Engineer: How does this nanobody sit on its target, a GAF domain-containing protein from Gammaproteobacteria?

Target: MFNKRLLMNNISELLESLSRNSNHPQDAFSKFYEFVNETIGLKLLTLTTFDISNAVAQRVYSNMPIEYPVSGIKPIEKSTWTEIVLDNHKSFIANNIDDIAKVFSDFKLIQSLGCESVCNLPIVVDGELLGTVNCLDEENYFTAKKIKELEQIKLPAISCFLLNLLKKK

Starting nanobody: QVQLVESGGGLVQPGGSLRLSCAASGFTDNDDPMIWVRQAPGKGPEWIAYIEGDEIIIRDDSTKGRFTISRDNAKNTLYLQMTSLKPEDTALYYCARDNESDNNRIYRGPGTQVTVSS

The two are predicted to dock like this:
């Protein structure tokens, strides 16, 4: 259940982390995961950035780095998913493993981690997609209520993705 | 200074062959993934092939077995061998890779033009 006091405390901890001179963006991403997990609760969270002009994507964070490591560039394969998420800036949601399997070839690994639902949350600023927050949990986790709760992580996610861009300057 | 420079493009007749090169300098890890991308006029970018370590993936739905990729690690150079070229292969070809020491920033070269025309 959502708790406004817990949310404000967790935001303060994230802000303190963002302001420190430390190993960013990695420290910011890790603290962002802690914020999301303590506020919402997720089994698997990854962060992906996209370079549309070069047709590549990069996973820049994972809370399960053995199974889903931070990666170098991977090609973007055009699909219904990219139309929904990358072209139209809409979340992709699937609440069972069969629907995940239609879209994601790694569905067996996903299931082995106890995950049978996904929400790929696009993070958009000024009409531009900065990246996605990829959220995975048990079957039927992403109800309408849970999706509304996830709106609250967008501004923290924006701050982390913008810090990532700043560090690349 | 990090740099990628493509070469080997040009005008070729249908059925011809070209070998493209992508010379990389200033990168810290020769095993970082590298990708060939092409962009035809008025179209979006299309990935062609990529290499990461010993793994090679070529996009068969667009190349139909006509392209191969190789790497010379001593020269830090990636090659794309193209055969049986078709007018549909006309595009600007460029390579891209990340640089781990630069927070995995993505770099690309200016590209080399391939024109397949009779």
């Amino acid at each position: 259940m959502f708790n406004k006091r817990l949310l404000m405390n967790n935001i303060s901890e994230l802000l303190e982390s963002l302001s420190r001179n430390s190993n960013h963006p990695q420290d910011a991403f890790s603290k962002f995961y802690e914020f999301v997990n303590e506020t919402i609760g997720l089994k698997l969270l990854t962060l992906t950035t996209f370079d549309i002009s070069n047709a590549v994507a990069q996973r820049v964070y994972s809370n399960m780095p053995i199974e889903y490591p931070v990666s170098g560039i991977k090609p973007i394969e055009k699909s219904t998913w990219t139309e929904i998420v990358l072209d139209n800036h809409k979340s992709f949601i699937a609440n069972n493993i069969d629907d995940i399997a239609k879209v994601f070839s790694d569905f067996k690994l996903i299931q082995s981690l106890g995950c049978e639902s996904v929400c790929n949350l696009p993070i958009v600023v000024d009409g531009e997609l900065l990246g996605t927050v990829n959220c995975l949990d048990e079957e039927n986790y992403f109800t309408a209520k849970k999706i509304k709760e996830l709106e609250q992580i967008k501004l923290p996610a924006i701050s982390c993705f913008l810090l990532n861009l700043l560090k690349k300057k | 200074q990090v740099q990628l420079v493509e070469s080997g493009g040009g005008l070729v007749q249908p059925g011809g062959s070209l070998r493209l090169s992508c010379a990389a300098s200033g990168f810290t890890d020769n095993d970082d993934p590298m990708i060939w991308v092409r962009q035809a006029p008025g179209k979006g970018p299309e990935w062609i092939a990529y290499i990461e370590g010993d793994e090679i993936i070529i996009r068969d739905d667009s190349t139909k077995g006509r392209f191969t990729i190789s790497r010379d690690n001593a020269k830090n150079t990636l090659y794309l061998q193209m055969t049986s070229l078709k007018p549909e292969d006309t595009a600007l070809y460029y390579c891209a890779r990340d640089n781990e020491s630069d927070n995995n920033r993505i770099y690309r070269g200016p590209g080399t033009q391939v024109t397949v025309s009779s």

Analyst: All structures and binding effects here come from a prediction model, not from laboratory tests. Numbering is sequential along each chain, with no antibody scheme.

The binder's Pro33, Ile35, Asp98 and Ile106 gather around Ile73 in a target loop. Further along that loop, target Lys74 meets binder Tyr50 and Glu52, while target Pro75 and Glu77 lie against binder Trp47. Other framework residues reach the target's Ser53 and Asn54.

Engineer: Does I106V undermine what the starting design does well?

Analyst: No, it is predicted to keep pace. In CDR3, Ile106 rests against target Asp51, Gln58 and Ile73. The shorter valine meets target Asn54 and Val56 instead, and binder Arg105 loses its hydrogen bond to the backbone of target Lys168. The new packing may offset the losses. The starting design remains the current lead.

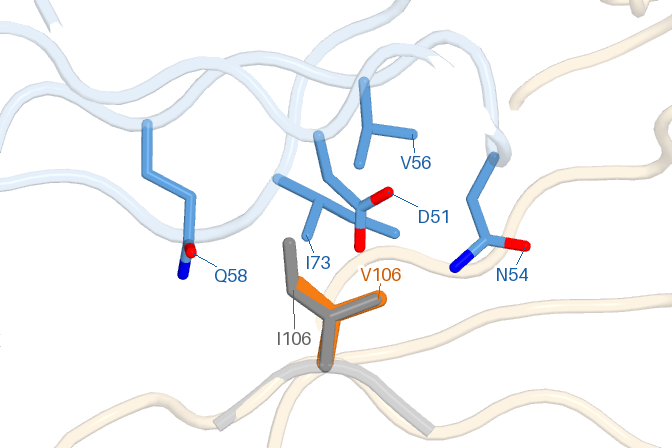
I106V, with the old side chain gray, the new one orange, and target Asp51, Asn54, Val56, Gln58 and Ile73 blue. The close-ups each come from a single predicted structure, whose polar contacts are dashed; the discussion ignores those that don't recur across predictions.

Engineer: Would the N103W variant bind less well than the current lead?

Analyst: Yes, far less well in the prediction. Asn103 in CDR3 touches Pro25 on a target helix. With tryptophan, the binder has no reliable placement, perhaps because the large ring cannot fit there.

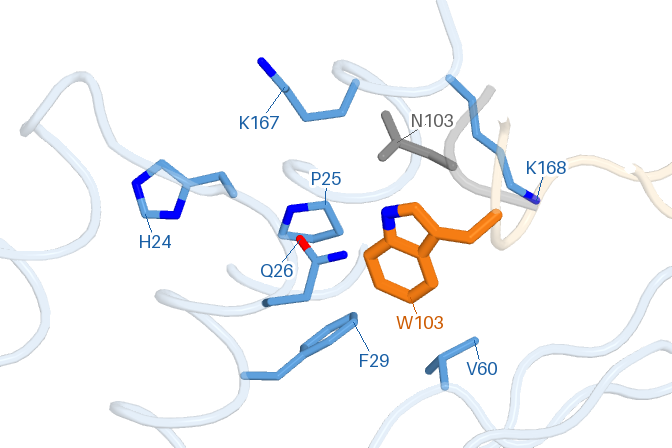
N103W beside target Pro25, Gln26 and Phe29.

Engineer: How would you characterise the impact of I35L on the bound state?

Analyst: Its computed stability is about the same, so Ile35 stays. This CDR1 residue contacts target Val56, Ile73 and Pro75, whereas leucine keeps only Val56. The nonpolar patch seems to tolerate either shape.

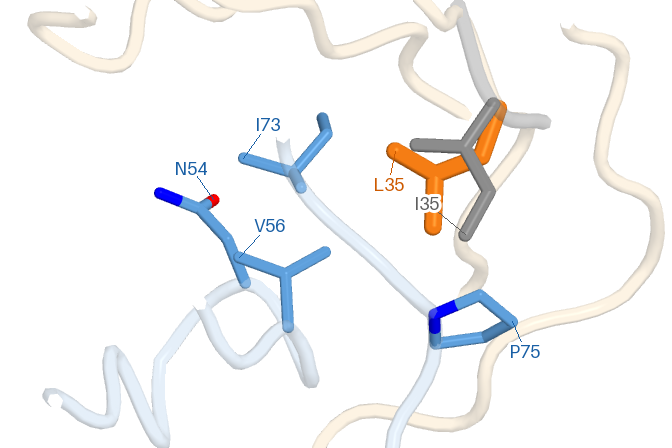
I35L with target Val56, Ile73 and Pro75.

Engineer: Could D98G give the binder a tighter hold?

Analyst: No, a looser hold is expected. Asp98 in CDR3 hydrogen-bonds to target Gln58 and the Ile73 backbone while nestling against Gly72 and Ile73. Glycine leaves the binding position uncertain, plausibly because it has no side chain to anchor the loop.

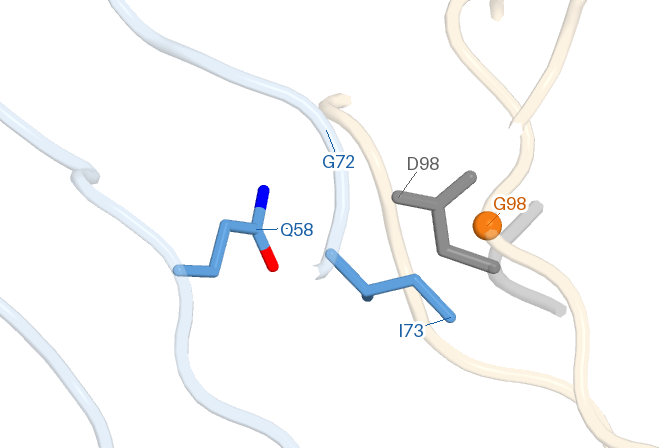
D98G near target Gln58, Gly72 and Ile73.

Engineer: Would the binder bind better or worse after Y50F?

Analyst: Better, by the prediction, and this becomes the current lead. In CDR2, Tyr50 hydrogen-bonds to target Lys74 and lies against Lys74 and Pro75. Phenylalanine gives up that bond, keeps the packing and adds target Ile73. Binder Arg105 also loses its bond to target Lys168. A wholly nonpolar ring may suit this surface well enough to outweigh both losses.

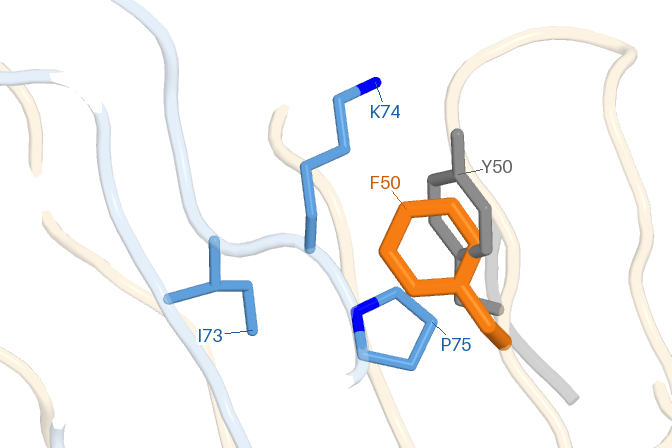
Y50F with target Ile73, Lys74 and Pro75.

Engineer: Is the D98Y variant worth synthesizing if my goal is tighter binding?

Analyst: No, it is predicted to bind far worse. In the current lead, binder Asp98 bonds to target Gln58 and fits against Gly72 and Ile73. Tyrosine yields no dependable complex, which suggests that a bulky ring cannot stand in for the small polar group.

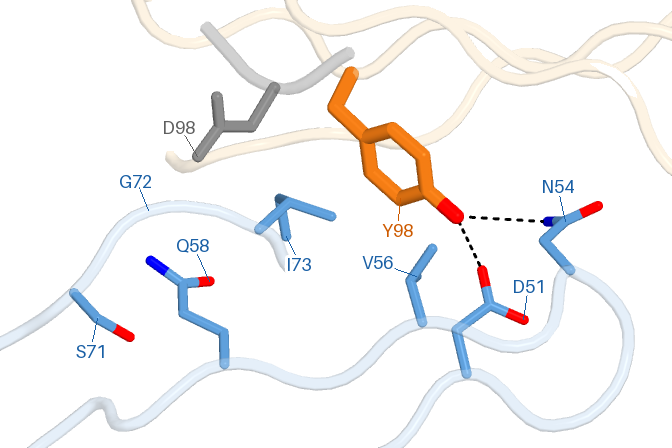
D98Y among target Val56, Gln58, Gly72 and Ile73.

Engineer: Does E52Q undermine what the current lead does well?

Analyst: Yes, it severely undermines predicted binding. Glu52 in CDR2 forms a salt bridge with target Lys74, and with glutamine no convincing bound arrangement emerges. Glutamine is nearly the same size but neutral, so the negative charge is probably what matters.

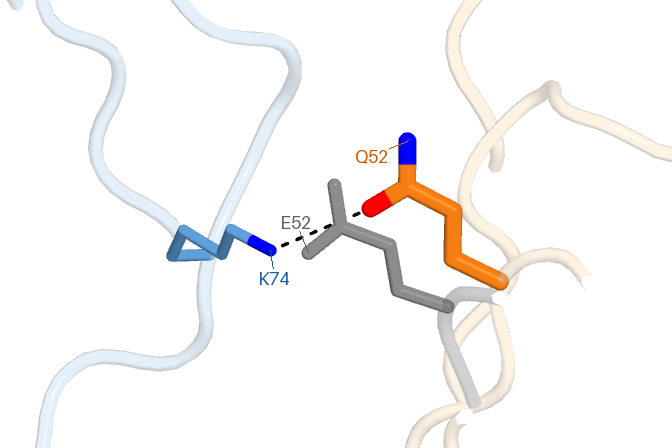
E52Q beside target Lys74.

Engineer: Would the F50L variant bind less well?

Analyst: No, it is expected to bind about as well, and Phe50 stays. Of the ring's contacts with target Ile73, Lys74 and Pro75, leucine retains only Ile73. Binder Trp47 also loses a hydrogen bond to the backbone of target Ile76, and binder Asp98 loses touch with target Gly72. The contacts don't explain why this costs so little, but a ring seems optional here.

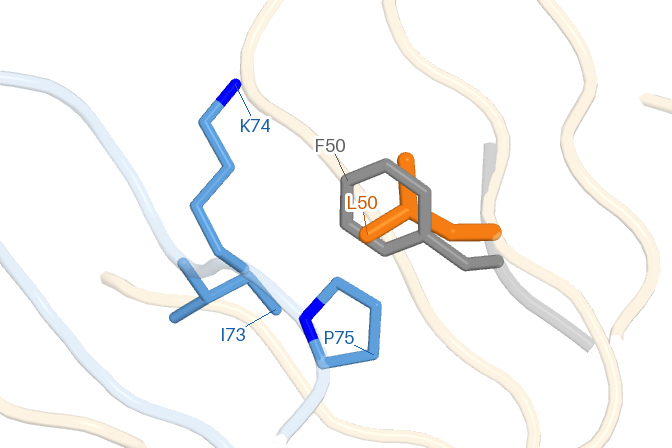
F50L with target Ile73, Lys74 and Pro75.

Engineer: What is the impact of A96M on the bound state?

Analyst: The modelled complex is destabilised. Ala96, at the base of CDR3, only grazes target Ile73. Methionine reaches target Asn54 and Val56, and other contacts shift. Binder Pro45 gains contact with target Asn54, and binder Tyr94 moves its hydrogen bond there from the Ser53 backbone. Binder Ile35 loses target Val56, and binder Phe50 loses target Ile73. The longer side chain may be pushing its neighbours out of place.

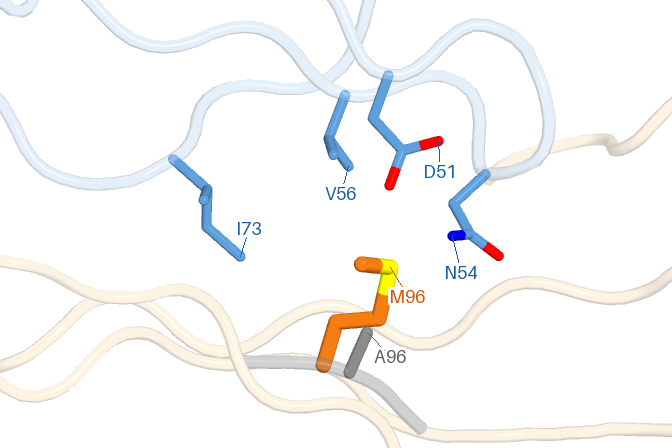
A96M near target Asn54, Val56 and Ile73.

Engineer: Could I57K tighten the hold on the target?

Analyst: Yes, a tighter hold is predicted, and the change joins Y50F in the current lead. Ile57 in CDR2 has no lasting contact with the target, while lysine forms a salt bridge with target Glu77. Its length and positive charge appear to add an anchor further along the target loop.

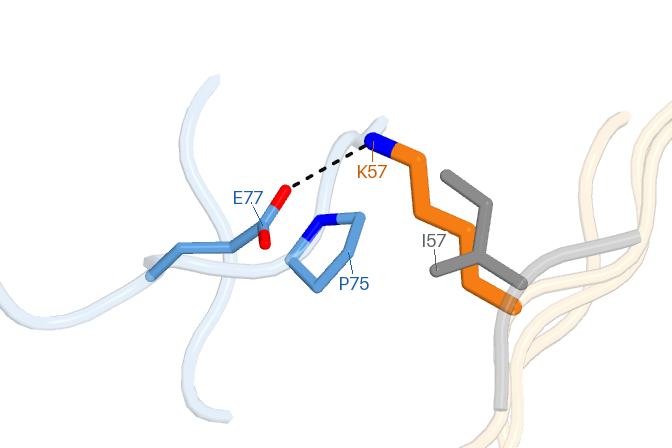
I57K with target Pro75 and Glu77.

Engineer: Would binding be better or worse after I106Q?

Analyst: Far worse, according to the prediction. Binder Ile106 covers target Asp51, Gln58 and Ile73, and the glutamine variant cannot be placed with confidence. Since valine is tolerated in the starting design, the likely problem is putting a polar amide where nonpolar packing is needed.

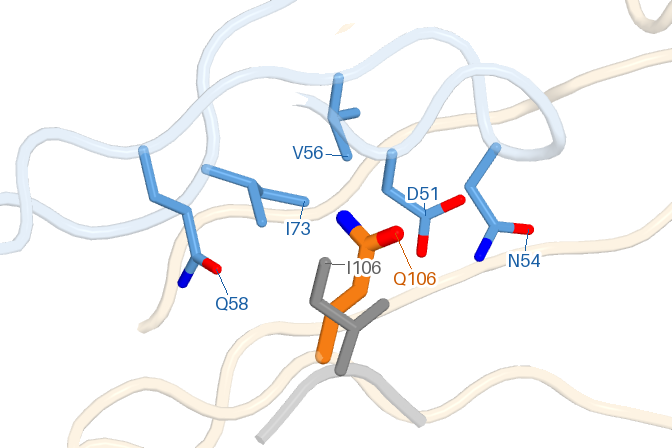
I106Q laid onto the earlier design's pose, with target Asp51, Gln58 and Ile73.

Engineer: Is P33L worth making for tighter binding?

Analyst: No, computed binding is much worse. Pro33 in CDR1 sits against target Gly72 and Ile73, and leucine leaves the complex poorly defined. Proline's compact ring may fit close to the glycine while stiffening the binder's loop.

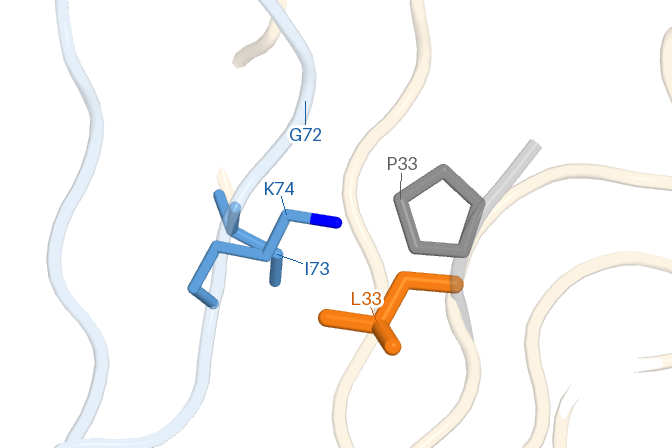
P33L beside target Gly72, Ile73 and Lys74.

Engineer: Does N104R undermine the current lead?

Analyst: No, it is predicted to build on it, and the change is carried forward. This CDR3 position keeps its backbone hydrogen bond to target Gln58, and arginine adds packing against target Ser71 and Gly72. Binder Asn103 also gains a hydrogen bond to target Gln26. No new salt bridge appears, so reach may matter more than charge.

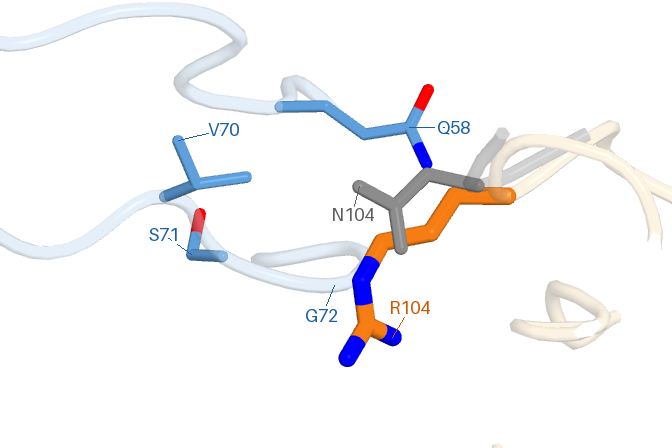
N104R with target Gln58, Ser71 and Gly72.

Engineer: Would the D98I variant bind less well than the current lead?

Analyst: Yes, far less well as modelled. Isoleucine still touches target Ile73, but lacks aspartate's hydrogen bonds to that residue's backbone and to target Gln58. Both it and binder Arg104 lose target Gly72. Nonpolar contact apparently cannot replace those bonds.

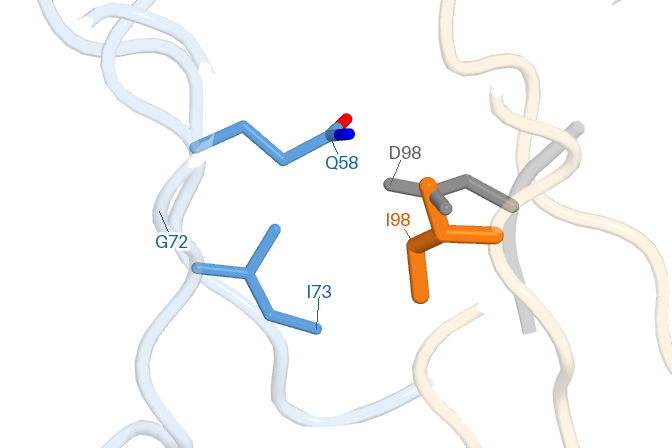
D98I near target Gln58, Gly72 and Ile73.

Engineer: How would you characterise the impact of D98W?

Analyst: The predicted bound state is greatly destabilised. Tryptophan keeps only the packing against target Ile73, with neither hydrogen bond. Binder Pro33, Ile35 and Asn103 also lose their respective contacts with target Gly72, Ile73 and Gln26, suggesting that its bulk disturbs the surrounding interface.

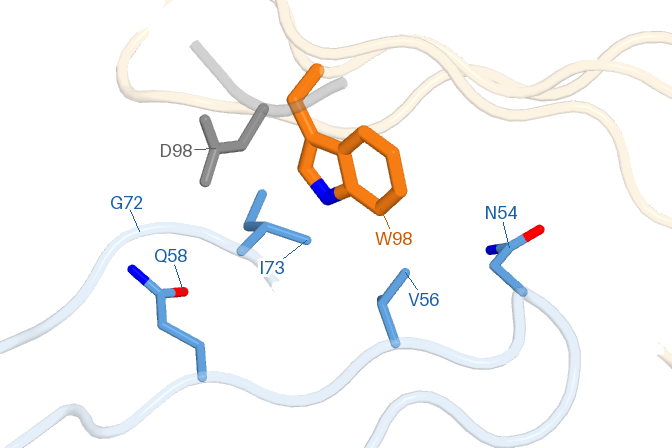
D98W among target Val56, Gln58, Gly72 and Ile73.

Engineer: Which design ranks highest overall?

Analyst: Y50F/I57K/N104R, which has a confidently modelled interface and is predicted to bind far better than the start.

Its sequence: QVQLVESGGGLVQPGGSLRLSCAASGFTDNDDPMIWVRQAPGKGPEWIAFIEGDEIKIRDDSTKGRFTISRDNAKNTLYLQMTSLKPEDTALYYCARDNESDNRRIYRGPGTQVTVSS

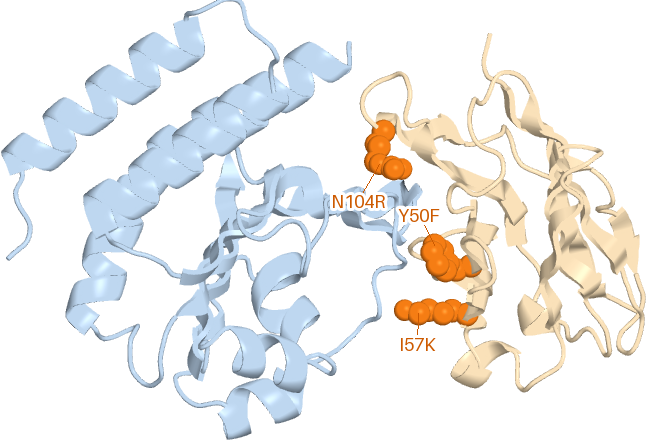
The final complex, with the target pale blue, the binder pale orange and the Y50F/I57K/N104R side chains as orange spheres.

Engineer: What does this target want from a binder?

Analyst: The predictions favor a close fit along the target loop from Ser71 to Glu77. Around target Ile73, that means nonpolar binder residues: proline at 33, isoleucine or leucine at 35, phenylalanine or leucine at 50, and isoleucine or valine at 106. Beside them, binder Asp98 supplies hydrogen bonds and outperforms glycine, tyrosine, isoleucine and tryptophan.

They also favor complementary charges, with binder Glu52 facing target Lys74 and binder Lys57 facing target Glu77, and a long arginine at binder position 104 to reach target Ser71 and Gly72. On the binder, they argue against neutralising 52, making 106 polar, replacing Asp98, or adding bulk at 33, 96 or 103.